The target is the epoxyqueuosine reductase QueH: MSDKELLPQKEHSTHKEHSTGNEPRTGFQRPVLTLPNQADKLLLHSCCAPCSGEVMEAITASGIQYTIFFYNPNIHPQREYLIRKEENMRFAEKQGIPFVDADYDSDNWFERAKGMEWEPERGIRCTLCFDMRFERTALYAHEHGFSVISSSLGISRWKNMQQINQCGVTAASRYPGMTYWDYNWRKGGGSARMIDISKRERFYQQEYCGCIYSLRDTNKHRKAQGRDIIRIGTLYYGDNAASDNDATADKDQGDRG

The starting binder is a nanobody, numbered sequentially along its chain: QVQLVESGGGLVQAGGSLRLSCAASGFTIENSPMAWFRRAPGKEREFVAAIRSLRDRTYYTDSVKGRFTISRDHAKNTVSLQMNSLRPEDTAVYYCARQQIFTPQFSVEDFDYWGQGTRVTVSA

The two are predicted to dock like this:
């Protein structure tokens, strides 16, 4: 499994010769989505900006009202958490989408993860991570009148979509009338658009899943390949860091009154 | 146990300057968007200025642009509002607040913690 979520894809698009320059590639046109159960709004858990970019644009393009719920106690250290949160917030702000900044809650994550420190990726520790996030998402949805929840987690090819969907369904089942929307965000060109949006927006490139144990395992792998260990924040504050330049240049003339 | 404590209010003549400070405890201001609101006598709280984390992006209501500057000091864990060219209509109780929900408007309900307020009076 690759450690970069932006690597795959592409394409082999088939050209249509009669296009006059605007025609999208066949198979990459964005589908029009509808929420299950004729719901009129969605609470979307978001893990990070690169994964959420396409998910958010697809939902927006379909005319669906939604709110981002950012609860990710699994991201360590705190500086990586802040960077991932900042990137997601700036994109939500740019798109005009409400963004809920839930507490970090990392101490609770460590307490629940006791004994799982050496579990393999995609194993029971990852189930715990998904459960914690979806339990809190479902609770917020219940308290604030959302009957449909979903997550950007499933667009990543490096994660087990069935595992994610099961956790979401389980969390939603605690509340009568609540549905976890298990739409496959990768299909219909979604994975390719995720990469294009990440390049366009110059999103922070994540180098590991998020938790301290994933960071440990990723660095062990890098050392075996003769690569430098991950230095938290280097891709955010280093040369060509898109978020610094874009945020400063774009919109911070402070005139939302 | 998040707490926000404002200080620096007082009486000042029109055209004068005043600097408000908001001391935060129970969280690090580097990590959280912060704002100033004000409430004039007989009115509801209105948004004045905000500052975002990490990149110090700033936002201002139209009536204070060019006169007020929001900033923060990570070492002191404080947010400040420098108010220049003060006018009688700036007379209000000023509140520091931490933002939880981000929307295109800076609505009072988007903020989860508030200070007690500090009074600013601008005499003609």
């Amino acid at each position: 499994m690759s450690d970069k979520e932006l690597l795959p894809q592409k394409e082999h698009s088939t050209h249509k010769e009669h296009s006059t320059g605007n025609e999208p590639r066949t198979g990459f046109q964005r589908p029009v989505l509808t929420l299950p159960n004729q719901a009129d709004k969605l609470l979307l858990h978001s893990c990070c900006a690169p994964c959420s970019g396409e998910v958010m644009e697809a939902i927006t393009a379909s005319g669906i009202q939604y709110t981002i719920f950012f609860y990710n106690p699994n991201i360590h250290p705190q500086r990586e958490y802040l960077i991932r949160k900042e990137e997601n917030m700036r994109f939500a702000e740019k798109q005009g989408i409400p963004f809920v900044d839930a507490d970090y809650d990392s101490d609770n994550w460590f307490e629940r993860a006791k004994g799982m420190e050496w579990e393999p990726e995609r194993g029971i520790r990852c189930t715990l991570c998904f459960d914690m996030r979806f339990e809190r998402t479902a609770l917020y949805a219940h308290e604030h009148g959302f009957s449909v929840i979903s997550s950007s987690l499933g667009i990543s090819r490096w994660k087990n979509m069935q595992q994610i969907n099961q956790c979401g369904v389980t969390a939603a089942s605690r509340y009568p009338g609540m549905t976890y929307w298990d739409y496959n965000w990768r299909k219909g060109g979604g994975s390719a658009r995720m990469i294009d949006i990440s390049k366009r927006e110059r999103f922070y490139q994540q180098e590991y899943c998020g938790c301290i144990y994933s960071l440990r395992d990723t660095n062990k792998h890098r050392k075996a390949q003769g690569r430098d260990i991950i230095r938290i924040g280097t891709l955010y504050y280093g040369d060509n860091a898109a978020s610094d330049n874009d945020a400063t240049a774009d919109k911070d003339q402070g005139d939302r009154g | 146990q998040v707490q926000l404590v404002e200080s620096g209010g007082g009486l000042v003549q029109a055209g004068g300057s005043l600097r408000l400070s908001c001391a935060a405890s129970g969280f690090t201001i580097e990590n959280s968007p912060m704002a100033w609101f004000r409430r004039a006598p007989g009115k509801e709280r209105e948004f004045v200025a905000a500052i975002r984390s990490l990149r110090d992006r700033t936002y201002y209501t139209d009536s204070v642009k060019g006169r007020f500057t929001i900033s923060r000091d990570h070492a002191k864990n404080t947010v400040s509002l420098q108010m220049n060219s003060l006018r009688p209509e700036d007379t209000a109780v000023y509140y520091c607040a931490r933002q939880q929900i981000f929307t295109p408007q800076f609505s009072v309900e988007d903020f989860d913690y508030w200070g007690q307020g500090t009074r600013v009076t601008v005499s003609a």

The site combines a helical face of QueH, bearing hydrophobic L82 and M89 and acidic E86 and E93, with the strand from F99 to D101. The nanobody's CDR1 and CDR2 loops meet the helical face, while CDR3 pairs with the strand through backbone hydrogen bonds. All structures and binding effects described here are computed, and none has been measured. Each step modifies the parent, meaning the best design so far.

## Step 1: N31->D

Binder N31, in CDR1, rests against target L82 and hydrogen-bonds through its backbone to K85. With aspartate here, the design is far less likely to bind, by the model, and the parent stays. No reliable pose emerges, though a negative charge may be costly beside a hydrophobic patch on an already acidic surface.

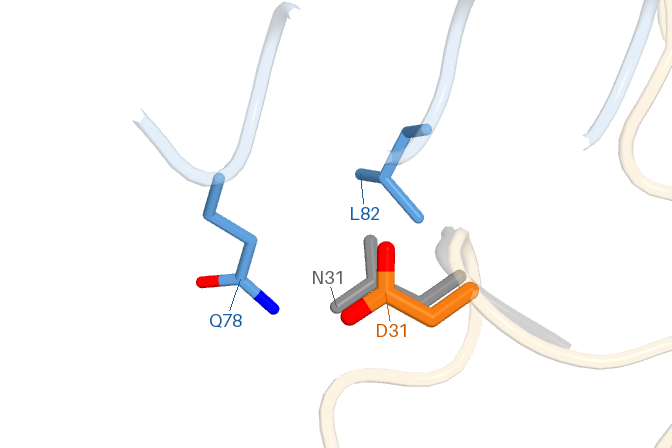
N31->D laid onto the parent's pose near target Q78 and L82, with the old side chain gray, the new one orange and target residues blue. The close-ups each come from a single predicted structure, whose polar contacts are dashed; some don't hold up in repeat predictions, and the text doesn't count them.

## Step 2: R98->Y

Tyrosine replaces binder R98, which sits at the base of CDR3 and only grazes target D103. Predicted affinity is much lower, so arginine is kept. The variant cannot be placed with confidence, and so marginal a contact does not explain the loss. The arginine may help shape the loop.

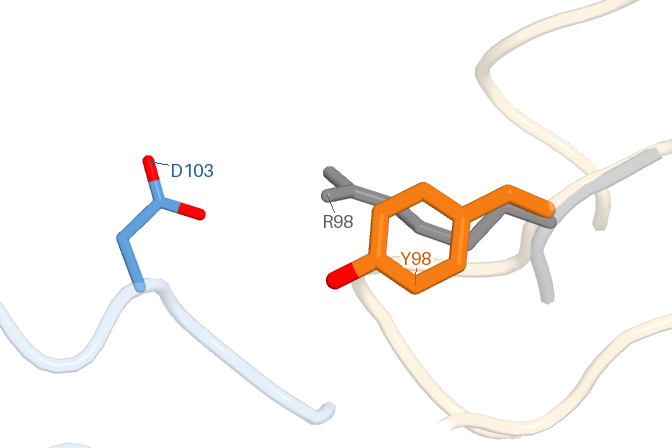
R98->Y laid onto the parent's pose, beside target D103.

## Step 3: R55->Y, R57->Y and F102->L

In CDR2, binder R55 forms a salt bridge with target E87 and contacts Y236, while binder R57 pairs with E86 and E93. In CDR3, F102 lies against target M89 and F99. Changing both arginines to tyrosine and the phenylalanine to leucine is predicted to impair binding, and the set is dropped. The pose is uncertain. Lost charge pairing is a plausible cause, but no single substitution can be blamed.

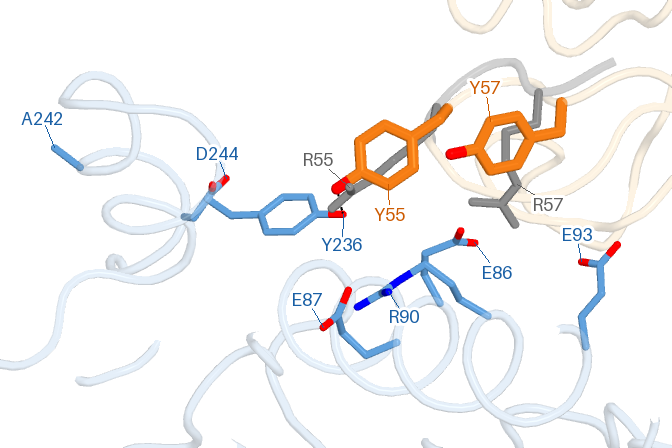
R55->Y and R57->Y, with target E86, E87, R90, E93 and Y236.

## Step 4: F102->I

Binder F102, which contacts target M89 and F99 and shares a backbone hydrogen bond with the latter, becomes isoleucine. This variant is predicted to bind far more tightly and becomes the parent. I102 keeps the same contacts, and binder P104 now meets target G96. The contacts alone hardly explain so large a gain. A compact, beta-branched side chain may fit better and favor the extended backbone needed for strand pairing.

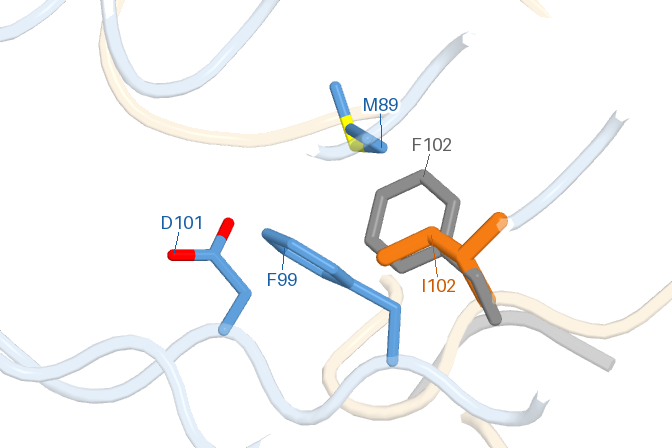
F102->I beside target M89, F99 and D101.

## Step 5: N31->L

Leucine takes the place of binder N31, which lies against target L82. The substitution is predicted to improve binding greatly and is carried forward. L31 nestles among target Q78, Y81 and Y104, with a backbone hydrogen bond to K85. Elsewhere, binder I102 gains contact with target E93, while binder S53 and P104 lose theirs with E86 and G96. Burying a nonpolar side chain against the tyrosines probably outweighs those losses.

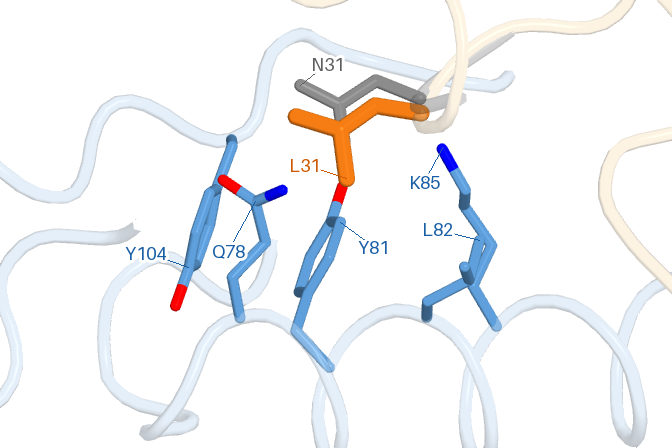
N31->L among target Q78, Y81, L82, K85 and Y104.

## Step 6: S32->Y

Binder S32, a CDR1 residue that just brushes target D101, is enlarged to tyrosine. Predicted affinity is lower, and serine stays. The ring skims target K85, D101, D103 and Y104, and binder S53 regains its hydrogen bond to E86. The tyrosine seems to add bulk without finding a surface to settle against.

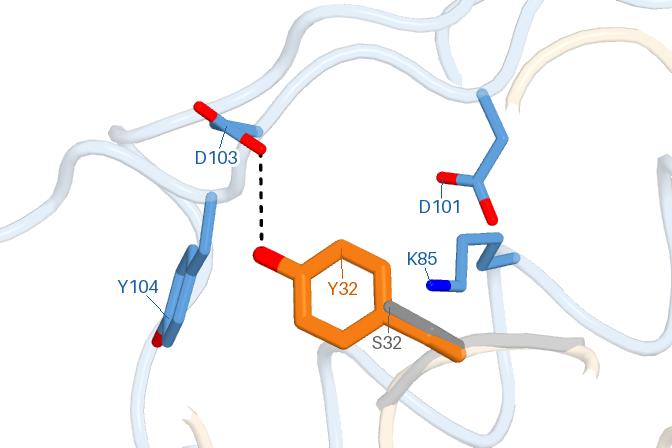
S32->Y near target K85, D101, D103 and Y104.

## Step 7: E30->R, S32->G and R57->T

Binder E30 leans on target L82, S32 grazes target D101, and R57 pairs with target E86 and E93 while lying along R90. With arginine, glycine and threonine in their respective places, the design is predicted to bind much more weakly and is set aside.

R30 keeps the L82 contact and adds a salt bridge to target D244 and a hydrogen bond to N245. G32 remains peripheral, and T57 has no stable partner. Binder S53 and L54 gain hydrogen bonds to target E86, but binder P33, R55 and I102 lose interactions. The missing R57 salt bridges and a more flexible CDR1 could both contribute.

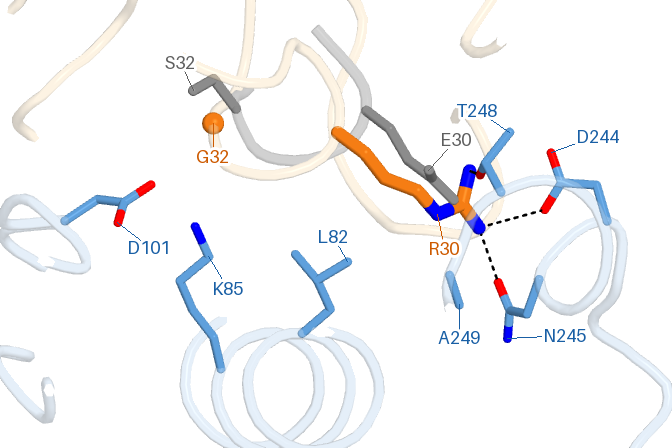
E30->R and S32->G, with target L82, K85, D101, D244 and N245.

## Step 8: R52->K

Binder R52, in CDR2, forms a salt bridge with target E93, and lysine preserves its charge. The exchange is predicted to impair binding and is not retained. The bridge survives, but binder L31, L54 and R57 lose contact with target Y104, Y236 and R90, respectively. Arginine's longer reach and flat guanidinium group may help seat the whole nanobody.

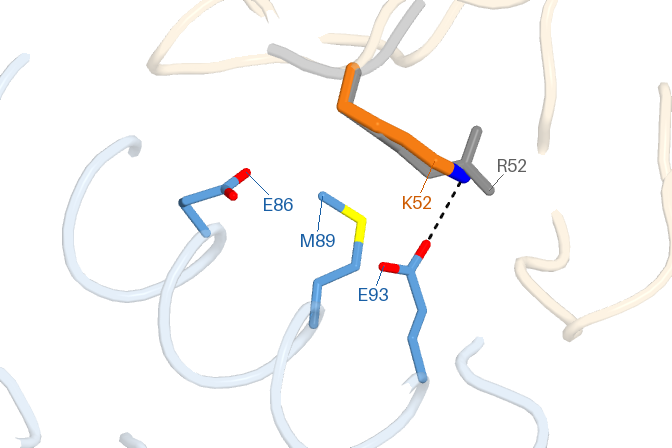
R52->K beside target E86, M89 and E93.

## Step 9: R57->T

Threonine again replaces binder R57, the partner of target E86, E93 and R90, now as the only substitution. By the model, the variant is less likely to bind, so the parent stands. T57 makes no lasting contact, presumably being too short and lacking the charge to engage the glutamates. The loss is smaller than in step 7, suggesting that the CDR1 substitutions there carry a joint cost of their own.

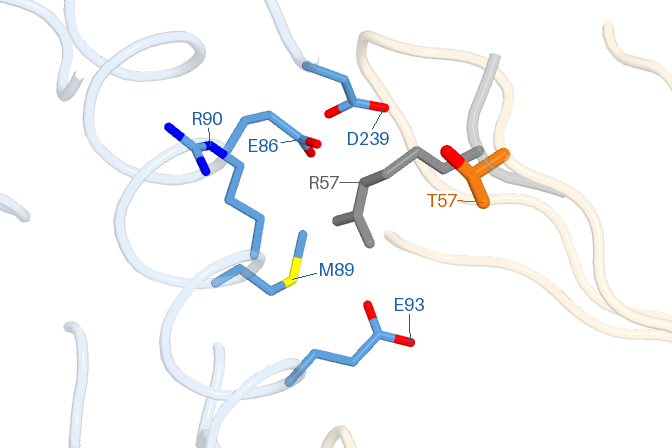
R57->T with target E86, M89, R90 and E93.

## Step 10: T28->I

Binder T28, in CDR1, scarcely reaches target Q78 and is changed to isoleucine. Predicted affinity is about the same, and the parent keeps threonine. I28 is just as marginal, so its added hydrophobic surface probably goes unburied.

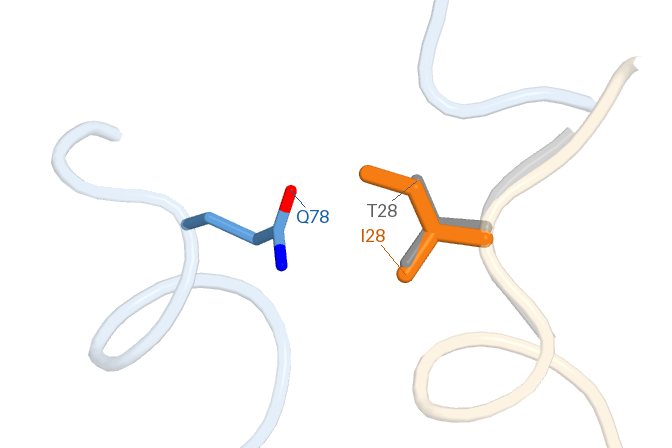
T28->I near target Q78.

## Step 11: L31->Q, R55->L and I102->V

Binder L31 sits among target Q78, Y81 and Y104, R55 lies against and hydrogen-bonds to target Y236, and I102 meets target M89, E93 and F99. Substituting glutamine, leucine and valine is predicted to impair binding severely, and none is kept.

Q31 turns to target L82 and K85, hydrogen-bonding to both, and L55 hardly reaches Y236. V102 retains M89 and the strand pairing but loses its other packing. Binder S53 and L54 gain contacts with target E86, while P33 and R57 lose some packing. Reduced hydrophobic burial is a likely cause, although the individual effects cannot be separated.

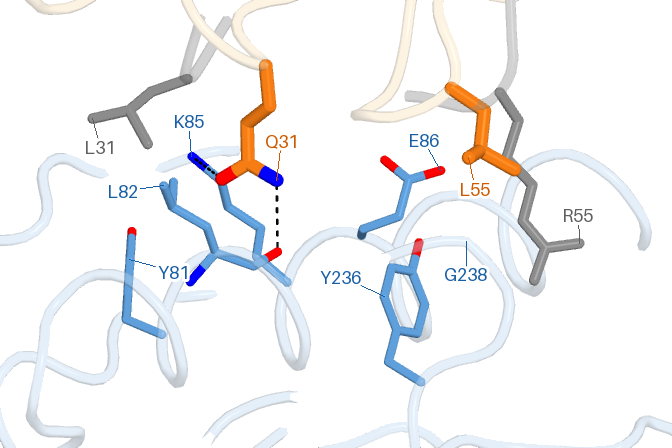
L31->Q and R55->L, with the parent laid onto the new pose, near target Y81, L82, K85, E86 and Y236.

## Step 12: T28->R, P33->S and R55->G

Binder T28 brushes target Q78, P33 rests on target M89, and R55 engages target Y236. They become arginine, serine and glycine. Predicted affinity is higher, and all three substitutions pass into the new parent.

Neither R28 nor G55 holds a steady contact, S33 only skirts target M89 and D101, and binder E30 leaves target L82. The contacts therefore do not explain the gain. Removing a proline or adding a glycine might let the loops relax, but no substitution is isolated.

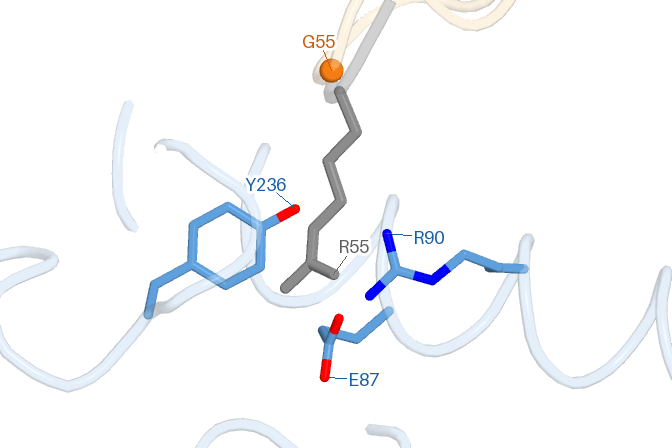
R55->G with target E87, R90 and Y236.

## Step 13: Y59->H

Histidine replaces binder Y59, a CDR2 residue that hydrogen-bonds to target E93. Predicted binding is essentially unchanged, and tyrosine remains. H59 only just reaches E93, while binder R52 gains contact with target M89. The hydrogen bond may matter little because binder R52 and R57 already engage that glutamate.

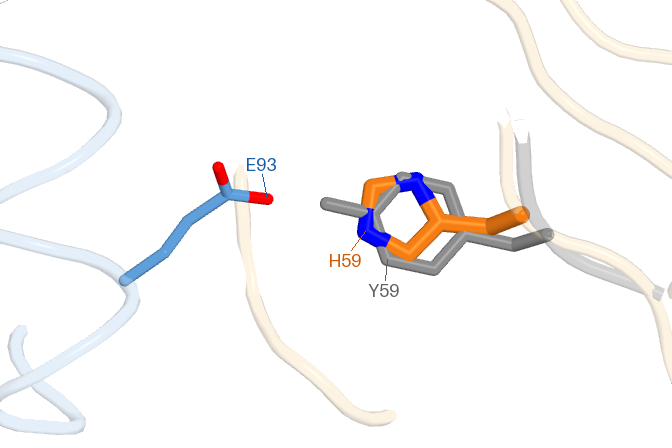
Y59->H beside target E93.

## Step 14: L31->T

Binder L31, now surrounded by target Q78, Y81, L82 and Y104, is shortened to threonine. The variant is predicted to bind more weakly, and leucine stays. T31 keeps Q78, L82 and the backbone bond to K85 but loses both tyrosines, which suggests that reaching their rings is part of leucine's advantage.

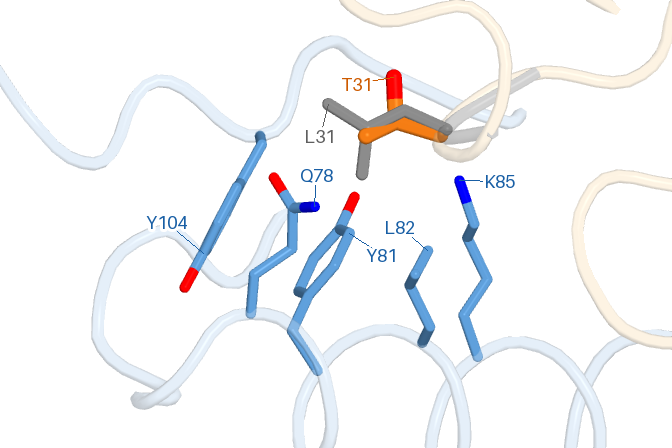
L31->T among target Q78, Y81, L82, K85 and Y104.

## Step 15: L31->K

Lysine replaces binder L31 in the same patch of target Q78, Y81, L82 and Y104. Predicted affinity is far lower, leaving the parent unchanged. K31 contacts and hydrogen-bonds to Q78 and keeps the backbone bond to K85, but gives up Y81, L82 and Y104. Its charge probably suits neither the nonpolar patch nor the nearby target K85.

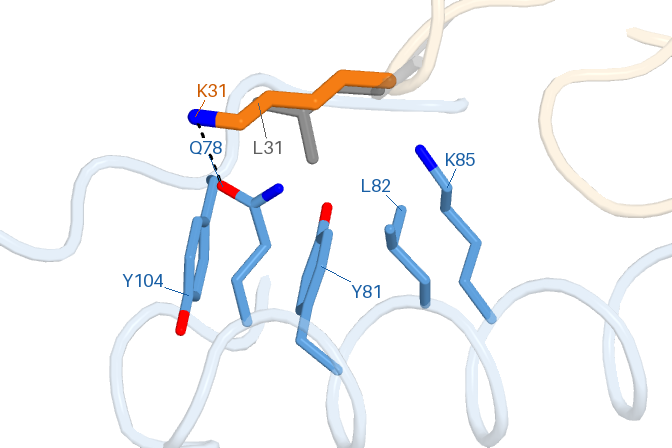
L31->K among target Q78, Y81, L82, K85 and Y104.

## The resulting design

The best design comes from step 12 and carries T28->R, N31->L, P33->S, R55->G and F102->I. Its interface is confidently modelled, and it is predicted to bind far more tightly than the start.

Its sequence is: QVQLVESGGGLVQAGGSLRLSCAASGFRIELSSMAWFRRAPGKEREFVAAIRSLGDRTYYTDSVKGRFTISRDHAKNTVSLQMNSLRPEDTAVYYCARQQIITPQFSVEDFDYWGQGTRVTVSA

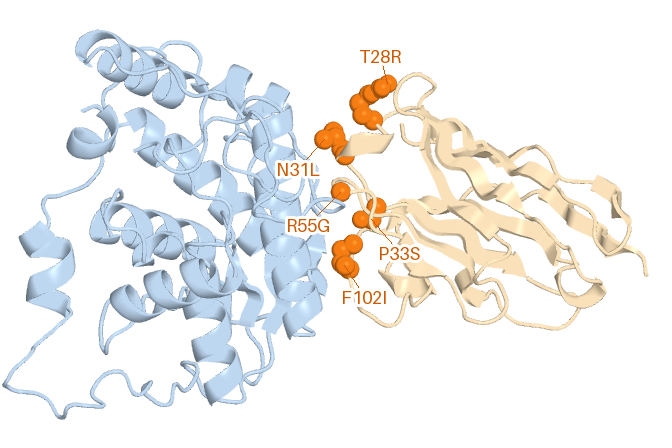
The whole final complex, with QueH pale blue, the nanobody pale orange and side chains that differ from the start as orange spheres.

The predictions favor aliphatic side chains at binder positions 31 and 102. Leucine at 31 reaches target Y81, L82 and Y104, while isoleucine at 102 covers target M89 and F99. Backbone hydrogen bonds from binder Q100 and I102 pair CDR3 with the target strand. In CDR2, the model prefers arginines at 52 and 57, with both facing target E93 and R57 also reaching E86. Binder L54 and T103 add packing, although neither is varied. Positions 28 and 59 each tolerate the alternative tried, and R55 is dispensable, at least alongside the changes at 28 and 33.

The predictions argue against charged or small polar residues at binder position 31, tyrosine at 32 or 98, lysine at 52 and threonine at 57. Extra hydrogen bonds or salt bridges do not rescue predicted binding in the variants that give up the central packing or charge pairs.